Mutating a minibinder against a Methanospirillum protein adenylyltransferase

The target is a protein adenylyltransferase from Methanospirillum.

Target sequence: MTSAIKSEEIFSTLHHSLNVVKERYHVDKLALFGSRARGDAHDDSDIDILVDFAPGADLLDLSGLKLYYEDIFGRTVDVVPRRAIRQELREAILADAIEI

Starting binder sequence: RSIEKQYKYFQEFLDRGEFSEEFLARSRERFEELRREIEREAERSFSGEERREYEELREEVEEIIARLEEALERMRRQ

The two are predicted to dock like this:
């Protein structure tokens, strides 16, 4: 049984889970970036999520959000806070990002 | 579950990006609270094996706290 997933399914899942993660992990906004946002991903590609956290978030919220989506998608999910993007990567990541 | 798995993720997150001083300080405070809770649970354990497991968890959490303190100090020098 493969864990392959289509990007359209990823978008749908992120959209429908937004209220849960806002309450549980201090999330303000989510965006998809990387190969899934560019449209050049394979069905088994990693999932790259950009997050804007609400005030009061901490490292447990970040780790929890990552594990939450990894359980749902059954594959590696890379969760990157917007405020933690290294400067040299910022332009590339934001150029690809598709807001949920 | 699995603090060992979360510990690996914490290390990766700390290495990957620039976090605000406030975020790092809040995180350190939360892990200090977790350490104290683990110590209380270890003292309440009736099993030597269970107590040993809590002590190992405490050591992992203390390592994370040390990494957070290092990150805070580096942030403040910038």
């Amino acid at each position: 049984m493969t864990s392959a997933i289509k990007s359209e399914e990823i978008f749908s899942t992120l959209h429908h889970s937004l209220n849960v993660v806002k309450e549980r992990y201090h999330v303000d906004k989510l965006a998809l970036f990387g190969s899934r946002a560019r449209g050049d991903a394979h069905d088994d590609s990693d999932i790259d999520i950009l997050v804007d956290f609400a005030p009061g978030a901490d490292l447990l919220d970040l780790s929890g959000l990552k594990l939450y989506y990894e359980d749902i998608f059954g594959r590696t999910v890379d969760v990157v806070p917007r405020r933690a993007i290294r400067q040299e990567l910022r332009e590339a990541i934001l150029a690809d990002a598709i807001e949920i | 579950r699995s603090i060992e798995k979360q510990y690996k993720y914490f290390q990766e997150f700390l290495d990957r990006g620039e976090f605000s001083e406030e975020f790092l300080a809040r995180s350190r405070e939360r892990f200090e609270e977790l350490r104290r809770e683990i110590e209380r649970e270890a003292e309440r354990s009736f099993s030597g094996e269970e107590r040993r497991e809590y002590e190992e968890l405490r050591e992992e959490v203390e390592e994370i706290i040390a990494r957070l303190e290092e990150a805070l100090e580096r942030m403040r020098r910038q």

All structures and binding outcomes here are computed predictions, and none has been measured in an experiment.

1. What do the binder mutations E18D and R30A do, when loop residue E18 shares a backbone hydrogen bond with the target's A84, and R30 in helix 2 lies against target D58 and L60, forming a salt bridge with D58? They are predicted to strengthen binding, and the mutant becomes the baseline. A30 keeps only the L60 contact, while D18 makes backbone hydrogen bonds and a salt bridge with target R83. Binder F13, R16 and F19 gain contacts with target A84, R86 and P81, respectively. A better-seated loop may outweigh the lost salt bridge, though neither mutation is tested alone.

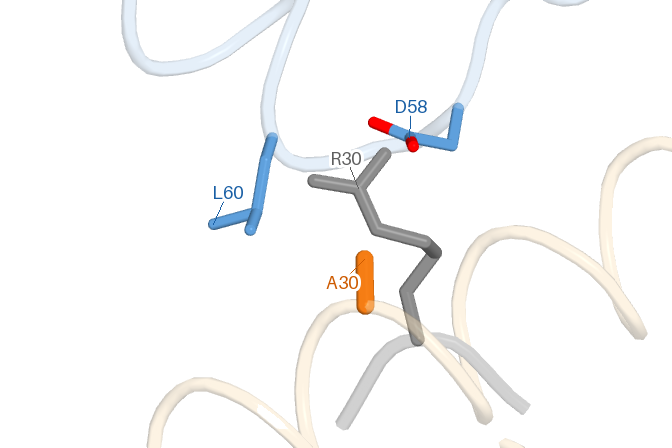
R30A beside target D58 and L60, with the old side chain in gray, the new one in orange and target residues in blue. These views use one predicted model apiece and draw its polar contacts as dashes; only those that persist from model to model count as bonds in the text.

2. In helix 1, Q6 hydrogen-bonds to target S63, Y9 touches target L62 and K66 and bonds to the V79 backbone, and F10 rests on target L59 and S63, so how does Q6L with Y9F and F10Q fare? It scores below the baseline and is dropped. No reliable bound structure emerges. Losing the tyrosine hydroxyl may cost a useful hydrogen bond, but the three effects cannot be separated.

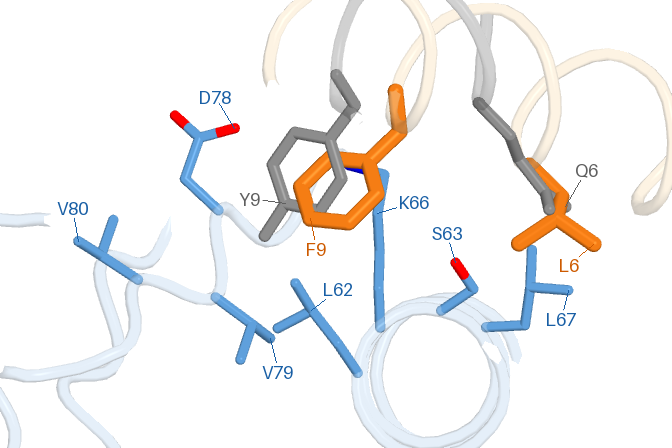
Y9F and Q6L near target L62, S63, K66, L67 and V79.

3. What about F13W, A30Y and L34Y, where F13 sits among target L62, V80, P81 and A84, A30 touches target L60, and L34 just grazes it? Predicted binding is much weaker, so the baseline stays. The mutant cannot be placed with confidence. All three side chains grow, which suggests crowding.

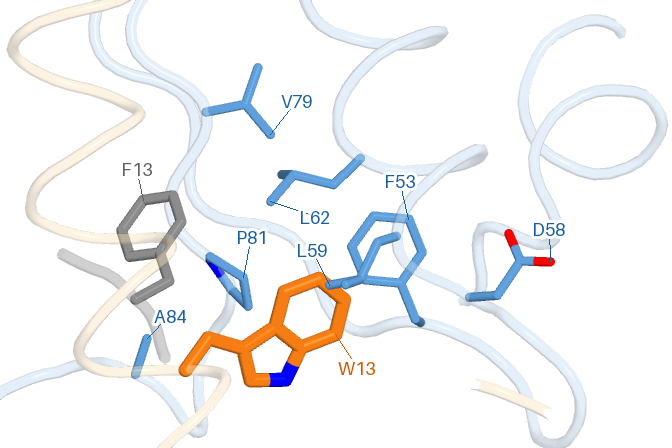
F13W among target L59, L62, V79, P81 and A84.

4. How do Y9L, G17A and F23L compare, given that Y9 bonds to the target's V79 backbone, loop residue G17 brushes target R83 and A84, and F23 in helix 2 covers target A57, D58 and L59? This mutant is predicted to bind far worse and is discarded. Its contacts are uncertain, but trading two aromatic rings for leucines plausibly leaves gaps in the packing.

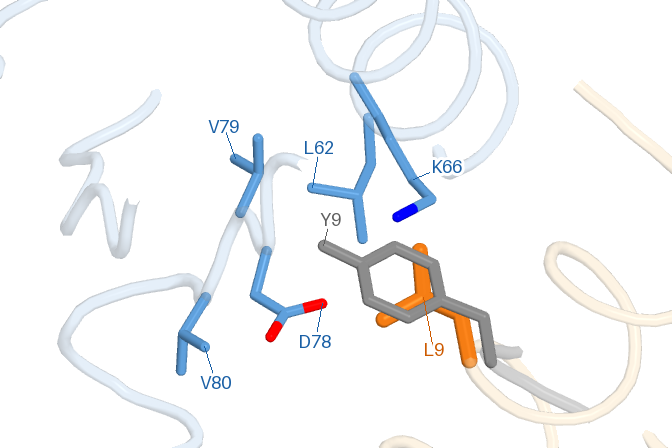
Y9L with target L62, K66, D78, V79 and V80.

5. What follows from Y9F, R16L and F19I, when Y9 bonds to target V79, R16 bonds to the target's A84 backbone and lies against the similarly charged R86, and F19 rests on target P81 and A84? The combination is computed to be unfavorable and is not kept. No dependable pose is found. Lost hydrogen bonds and a lost ring may cost more than relieving the charge repulsion gains.

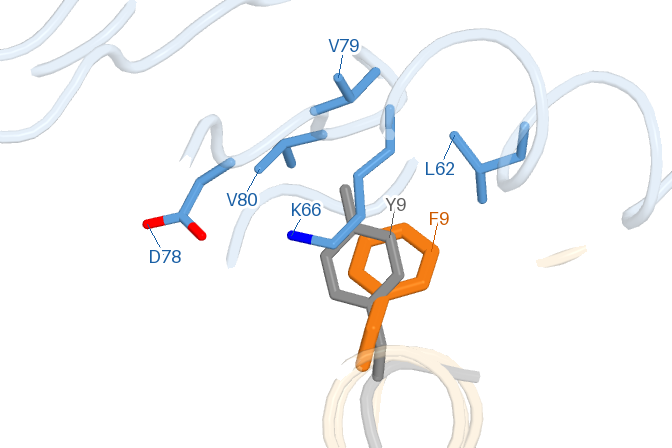
Y9F beside target L62, K66 and V79.

6. How does the binder respond to Y9W, D18Q and R26I, with Y9 against target L62 and K66, D18 paired with target R83, and R26 bonded to the backbone of target G56 and A57? It scores far below the baseline, which stands. Its placement is unresolved. The mutations remove a hydroxyl, a negative charge and a hydrogen-bond donor, and any of these losses could matter.

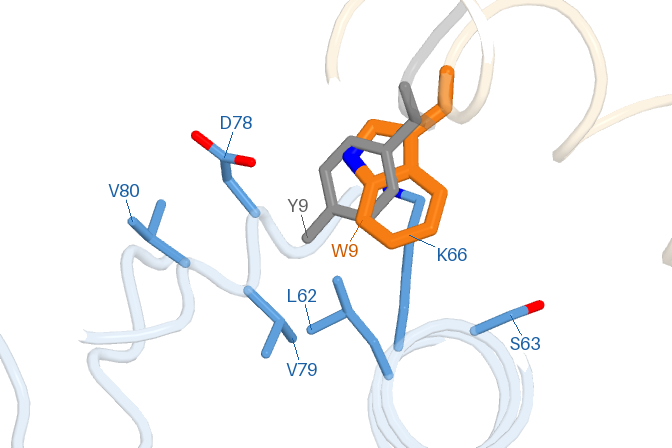
Y9W near target L62, S63, K66 and V79.

7. What happens with F13Y and S27N, where F13 meets target L62, V80, P81 and A84, and S27 touches target L59 and bonds to its backbone? The pair is predicted to weaken binding sharply and is set aside. The new contacts cannot be trusted. An added hydroxyl may be unwelcome among nonpolar neighbors, or asparagine may be too large for the serine's place.

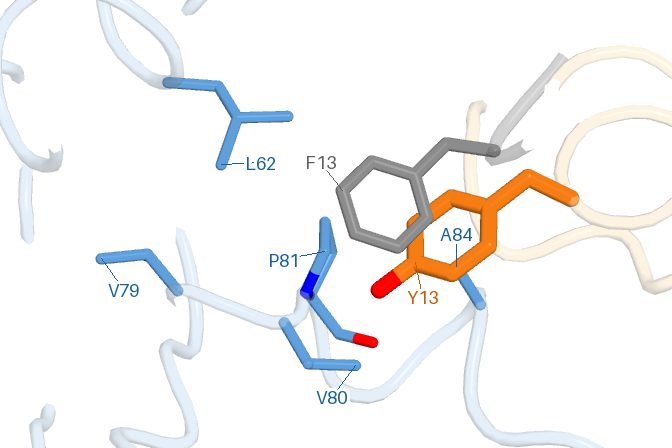
F13Y laid onto the baseline pose, with target L62, V80, P81 and A84.

8. With R16 bonded to the target's A84 backbone, D18 paired with target R83 and S27 bonded to the target's L59 backbone, what comes of R16K, D18S and S27G? Predicted binding is far weaker, and the baseline is unchanged. No clear binding mode appears. Serine cannot keep the salt bridge, while glycine has no hydroxyl and tends to loosen helices, so several losses may add up.

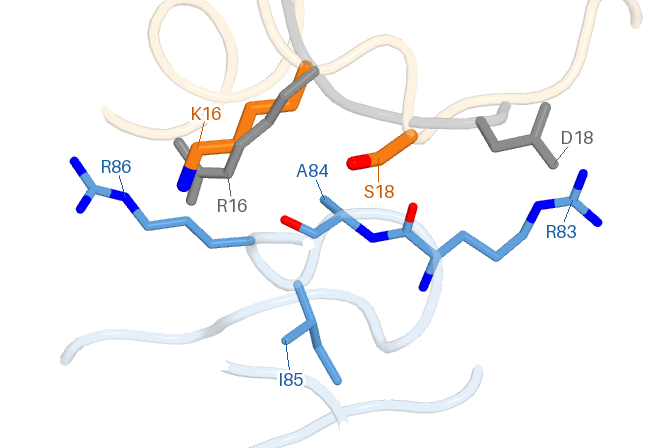
R16K and D18S laid onto the baseline pose, with target R83, A84, I85 and R86.

9. What is the effect of F23R and A30R, where F23 lies across target A57, D58 and L59, and A30 touches target L60? They are computed to be strongly unfavorable and are left behind. The complex is too uncertain to read. Since the starting binder accommodates arginine at 30, replacing the ring at 23 with a charge is the likelier cause.

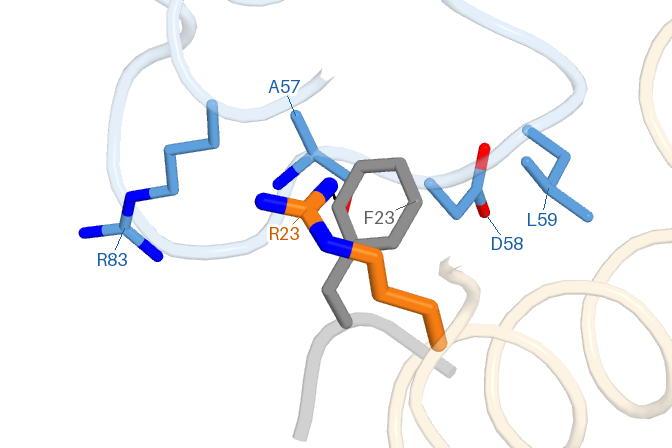
F23R with target A57, D58, L59 and R83.

10. How do R1K and R26Y fare, when R1 has no lasting target contact and R26 bonds to the backbone of target G56 and A57? The mutant is predicted to bind worse and is not retained. It has no trustworthy pose, but tyrosine probably cannot reproduce the way arginine offers several hydrogen-bond donors to a loop.

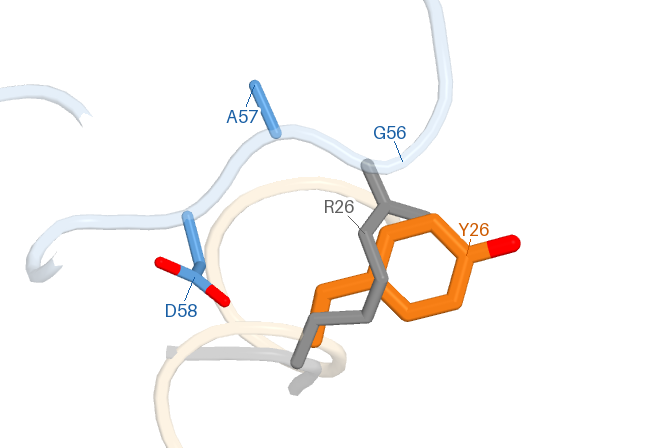
R26Y beside target G56, A57 and D58.

11. What about Q6L, Y9K and E43R, given that Q6 bonds to target S63, Y9 leans on target L62 and K66, and E43 has no regular partner on the target? This mutant scores well below the baseline and is dropped. Its bound arrangement is unclear. Lysine at 9 removes a ring and could bring positive charge near target K66, a plausible penalty.

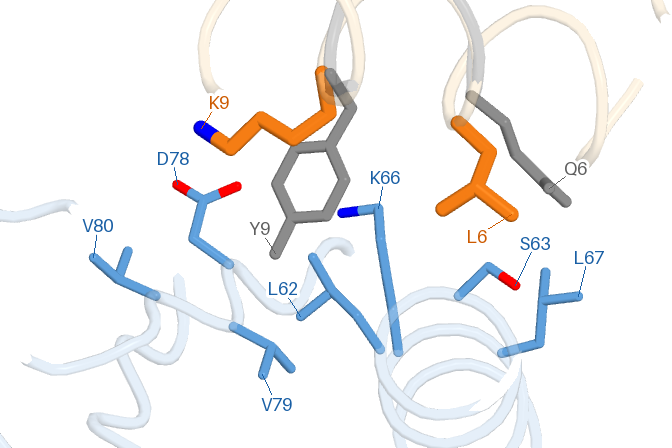
Y9K and Q6L near target L62, S63, K66 and L67.

12. What do R1Y, Y9P and F23L do, with R1 making no consistent target contact, Y9 touching target L62 and K66, and F23 covering target A57 to L59? They are predicted to weaken binding greatly, so the baseline holds. No contacts can be assigned reliably. Proline may disrupt helix 1, on top of the loss of two interface rings.

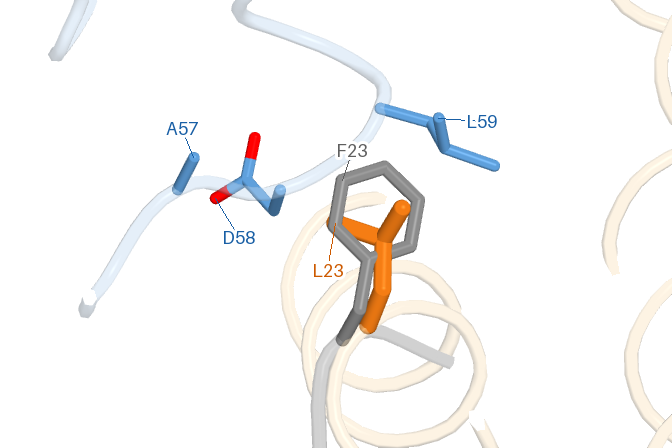
F23L with target A57, D58 and L59.

13. Where D18 pairs with target R83, F19 rests on target P81 and A84, and L68 in helix 3 skims target L59, how do D18N, F19I and L68I compare? Predicted binding is weaker, and none is carried forward. The pose is doubtful. Neutral asparagine gives up the salt bridge, and branched isoleucine may fit less well than a flat ring.

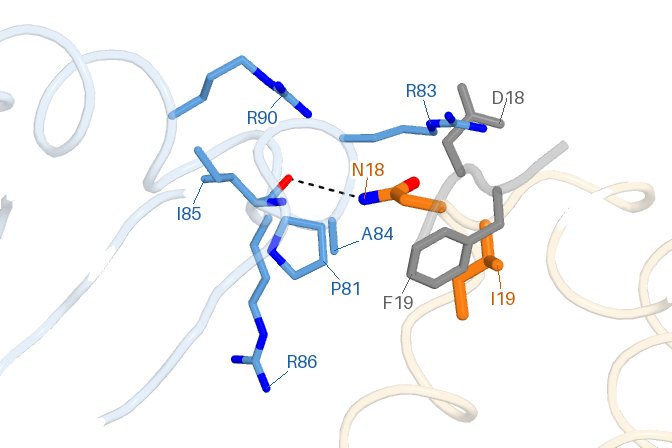
D18N and F19I near target P81, R83, A84 and R86.

14. What results from F10N, G17F and E60L, when F10 rests on target L59 and S63, G17 brushes target R83 and A84, and E60 in helix 3 has no stable target contact? The mutant is predicted to bind far better and becomes the baseline. The pose shifts, and F17 takes over target V80, P81 and A84 from binder F13. N10 touches target L59 and hydrogen-bonds to S63. Binder K5 and Y9 reach target L67, Y9 bonds to target E70, and binder L60 still has no steady contact. The new ring on a nonpolar patch is a likely contributor, though no mutant isolates it.

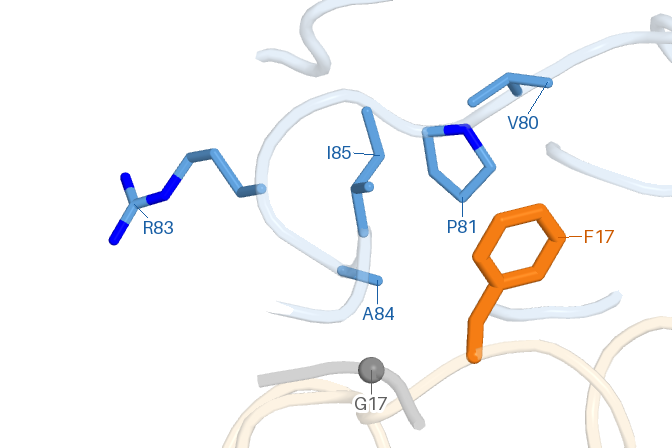
G17F among target V80, P81, R83, A84 and I85.

15. D18 now shares a backbone hydrogen bond with target A84 and a salt bridge with target R86, while E29 makes no persistent target contact, so what do D18E and E29A change? Predicted binding is about the same, and the baseline is kept. E18 retains the backbone bond and still touches R86 but loses the salt bridge, and A29 gains no contact. That salt bridge may therefore add little in this pose.

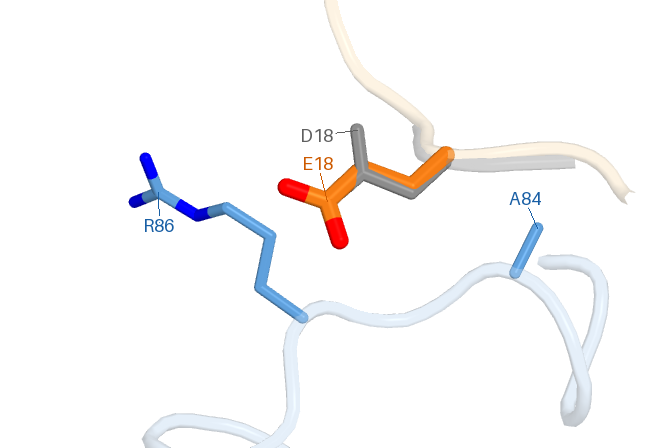
D18E beside target A84 and R86.

16. How do I3S, Q6L and N10Q fare, where I3 has no steady target partner, Q6 and N10 both bond to target S63, and they touch target L67 and L59, respectively? The mutant scores above the baseline and replaces it. L6 lies against S63 and L67 without a hydrogen bond, Q10 keeps its contacts and adds packing on S63, and S3 remains uninvolved. Leucine probably suits L67, while the longer amide fits S63 more closely. L6 and Q10 also appear in mutant 2, so the retained Y9 or the shifted pose may explain the difference.

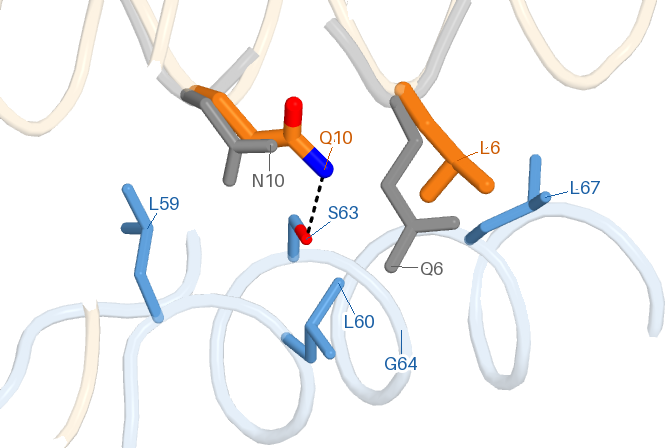
Q6L and N10Q with target L59, S63 and L67.

17. What happens with Y9W, S27E and L34K, when Y9 lies along target K66 and L67 and bonds to E70, S27 bonds to the target's L59 backbone, and L34 grazes target L60? Predicted binding is much weaker, and the baseline remains. No convincing complex is obtained. Tryptophan lacks the tyrosine hydroxyl, and the new charges may sit poorly beside the target's leucines.

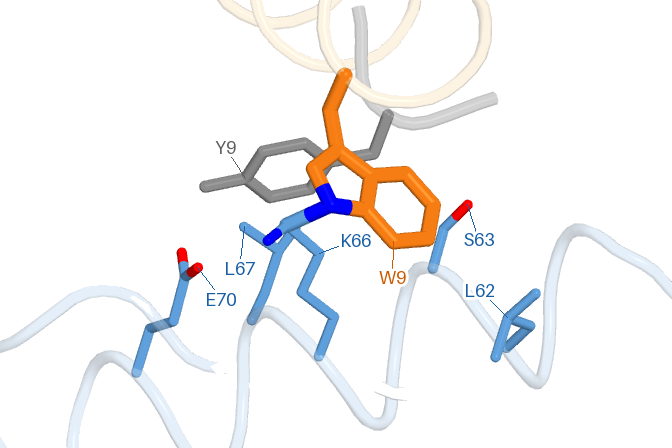
Y9W near target L62, S63, K66, L67 and E70.

The best design is mutant 16, which is predicted to bind far better than the start and has a confidently modelled interface. Relative to the start, it carries I3S, Q6L, F10Q, G17F, E18D, R30A and E60L.

Final binder sequence: RSSEKLYKYQQEFLDRFDFSEEFLARSREAFEELRREIEREAERSFSGEERREYEELRELVEEIIARLEEALERMRRQ

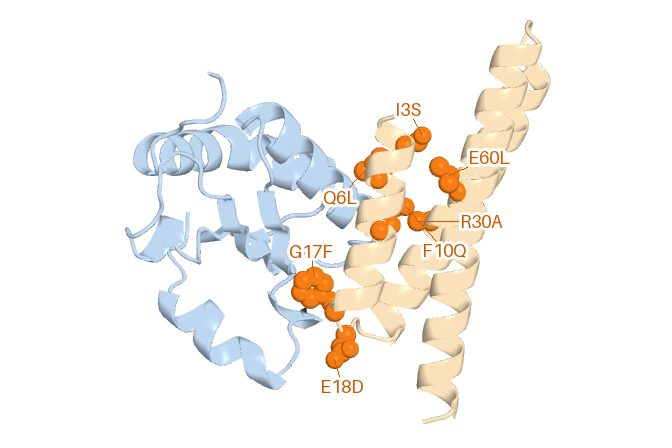
The final complex, with the target in pale blue, the binder in pale orange and side chains that differ from the start as orange spheres.

The predictions favor a binder that covers two largely nonpolar patches. Binder F13, L14, F23 and F31 gather around target L59, while aromatic loop residues F17 and F19 cover target P81 and A84. Along the target's helix, the favored set is leucine at binder position 6 against L67, tyrosine at 9 bonding to E70, and glutamine at 10 bonding to S63.

Polar contacts surround this core. A small serine at binder position 27 and an arginine at 26 bond to the target backbone at L59 and A57, and binder R16 pairs with target D78. Position 18 bonds through its backbone to target A84, with aspartate and glutamate scoring alike.

The predictions disfavor mutants that replace binder Y9, enlarge F13, remove the rings at 19 or 23, or give up R26 or S27. Because every mutant combines several mutations, these preferences are inferences about each position.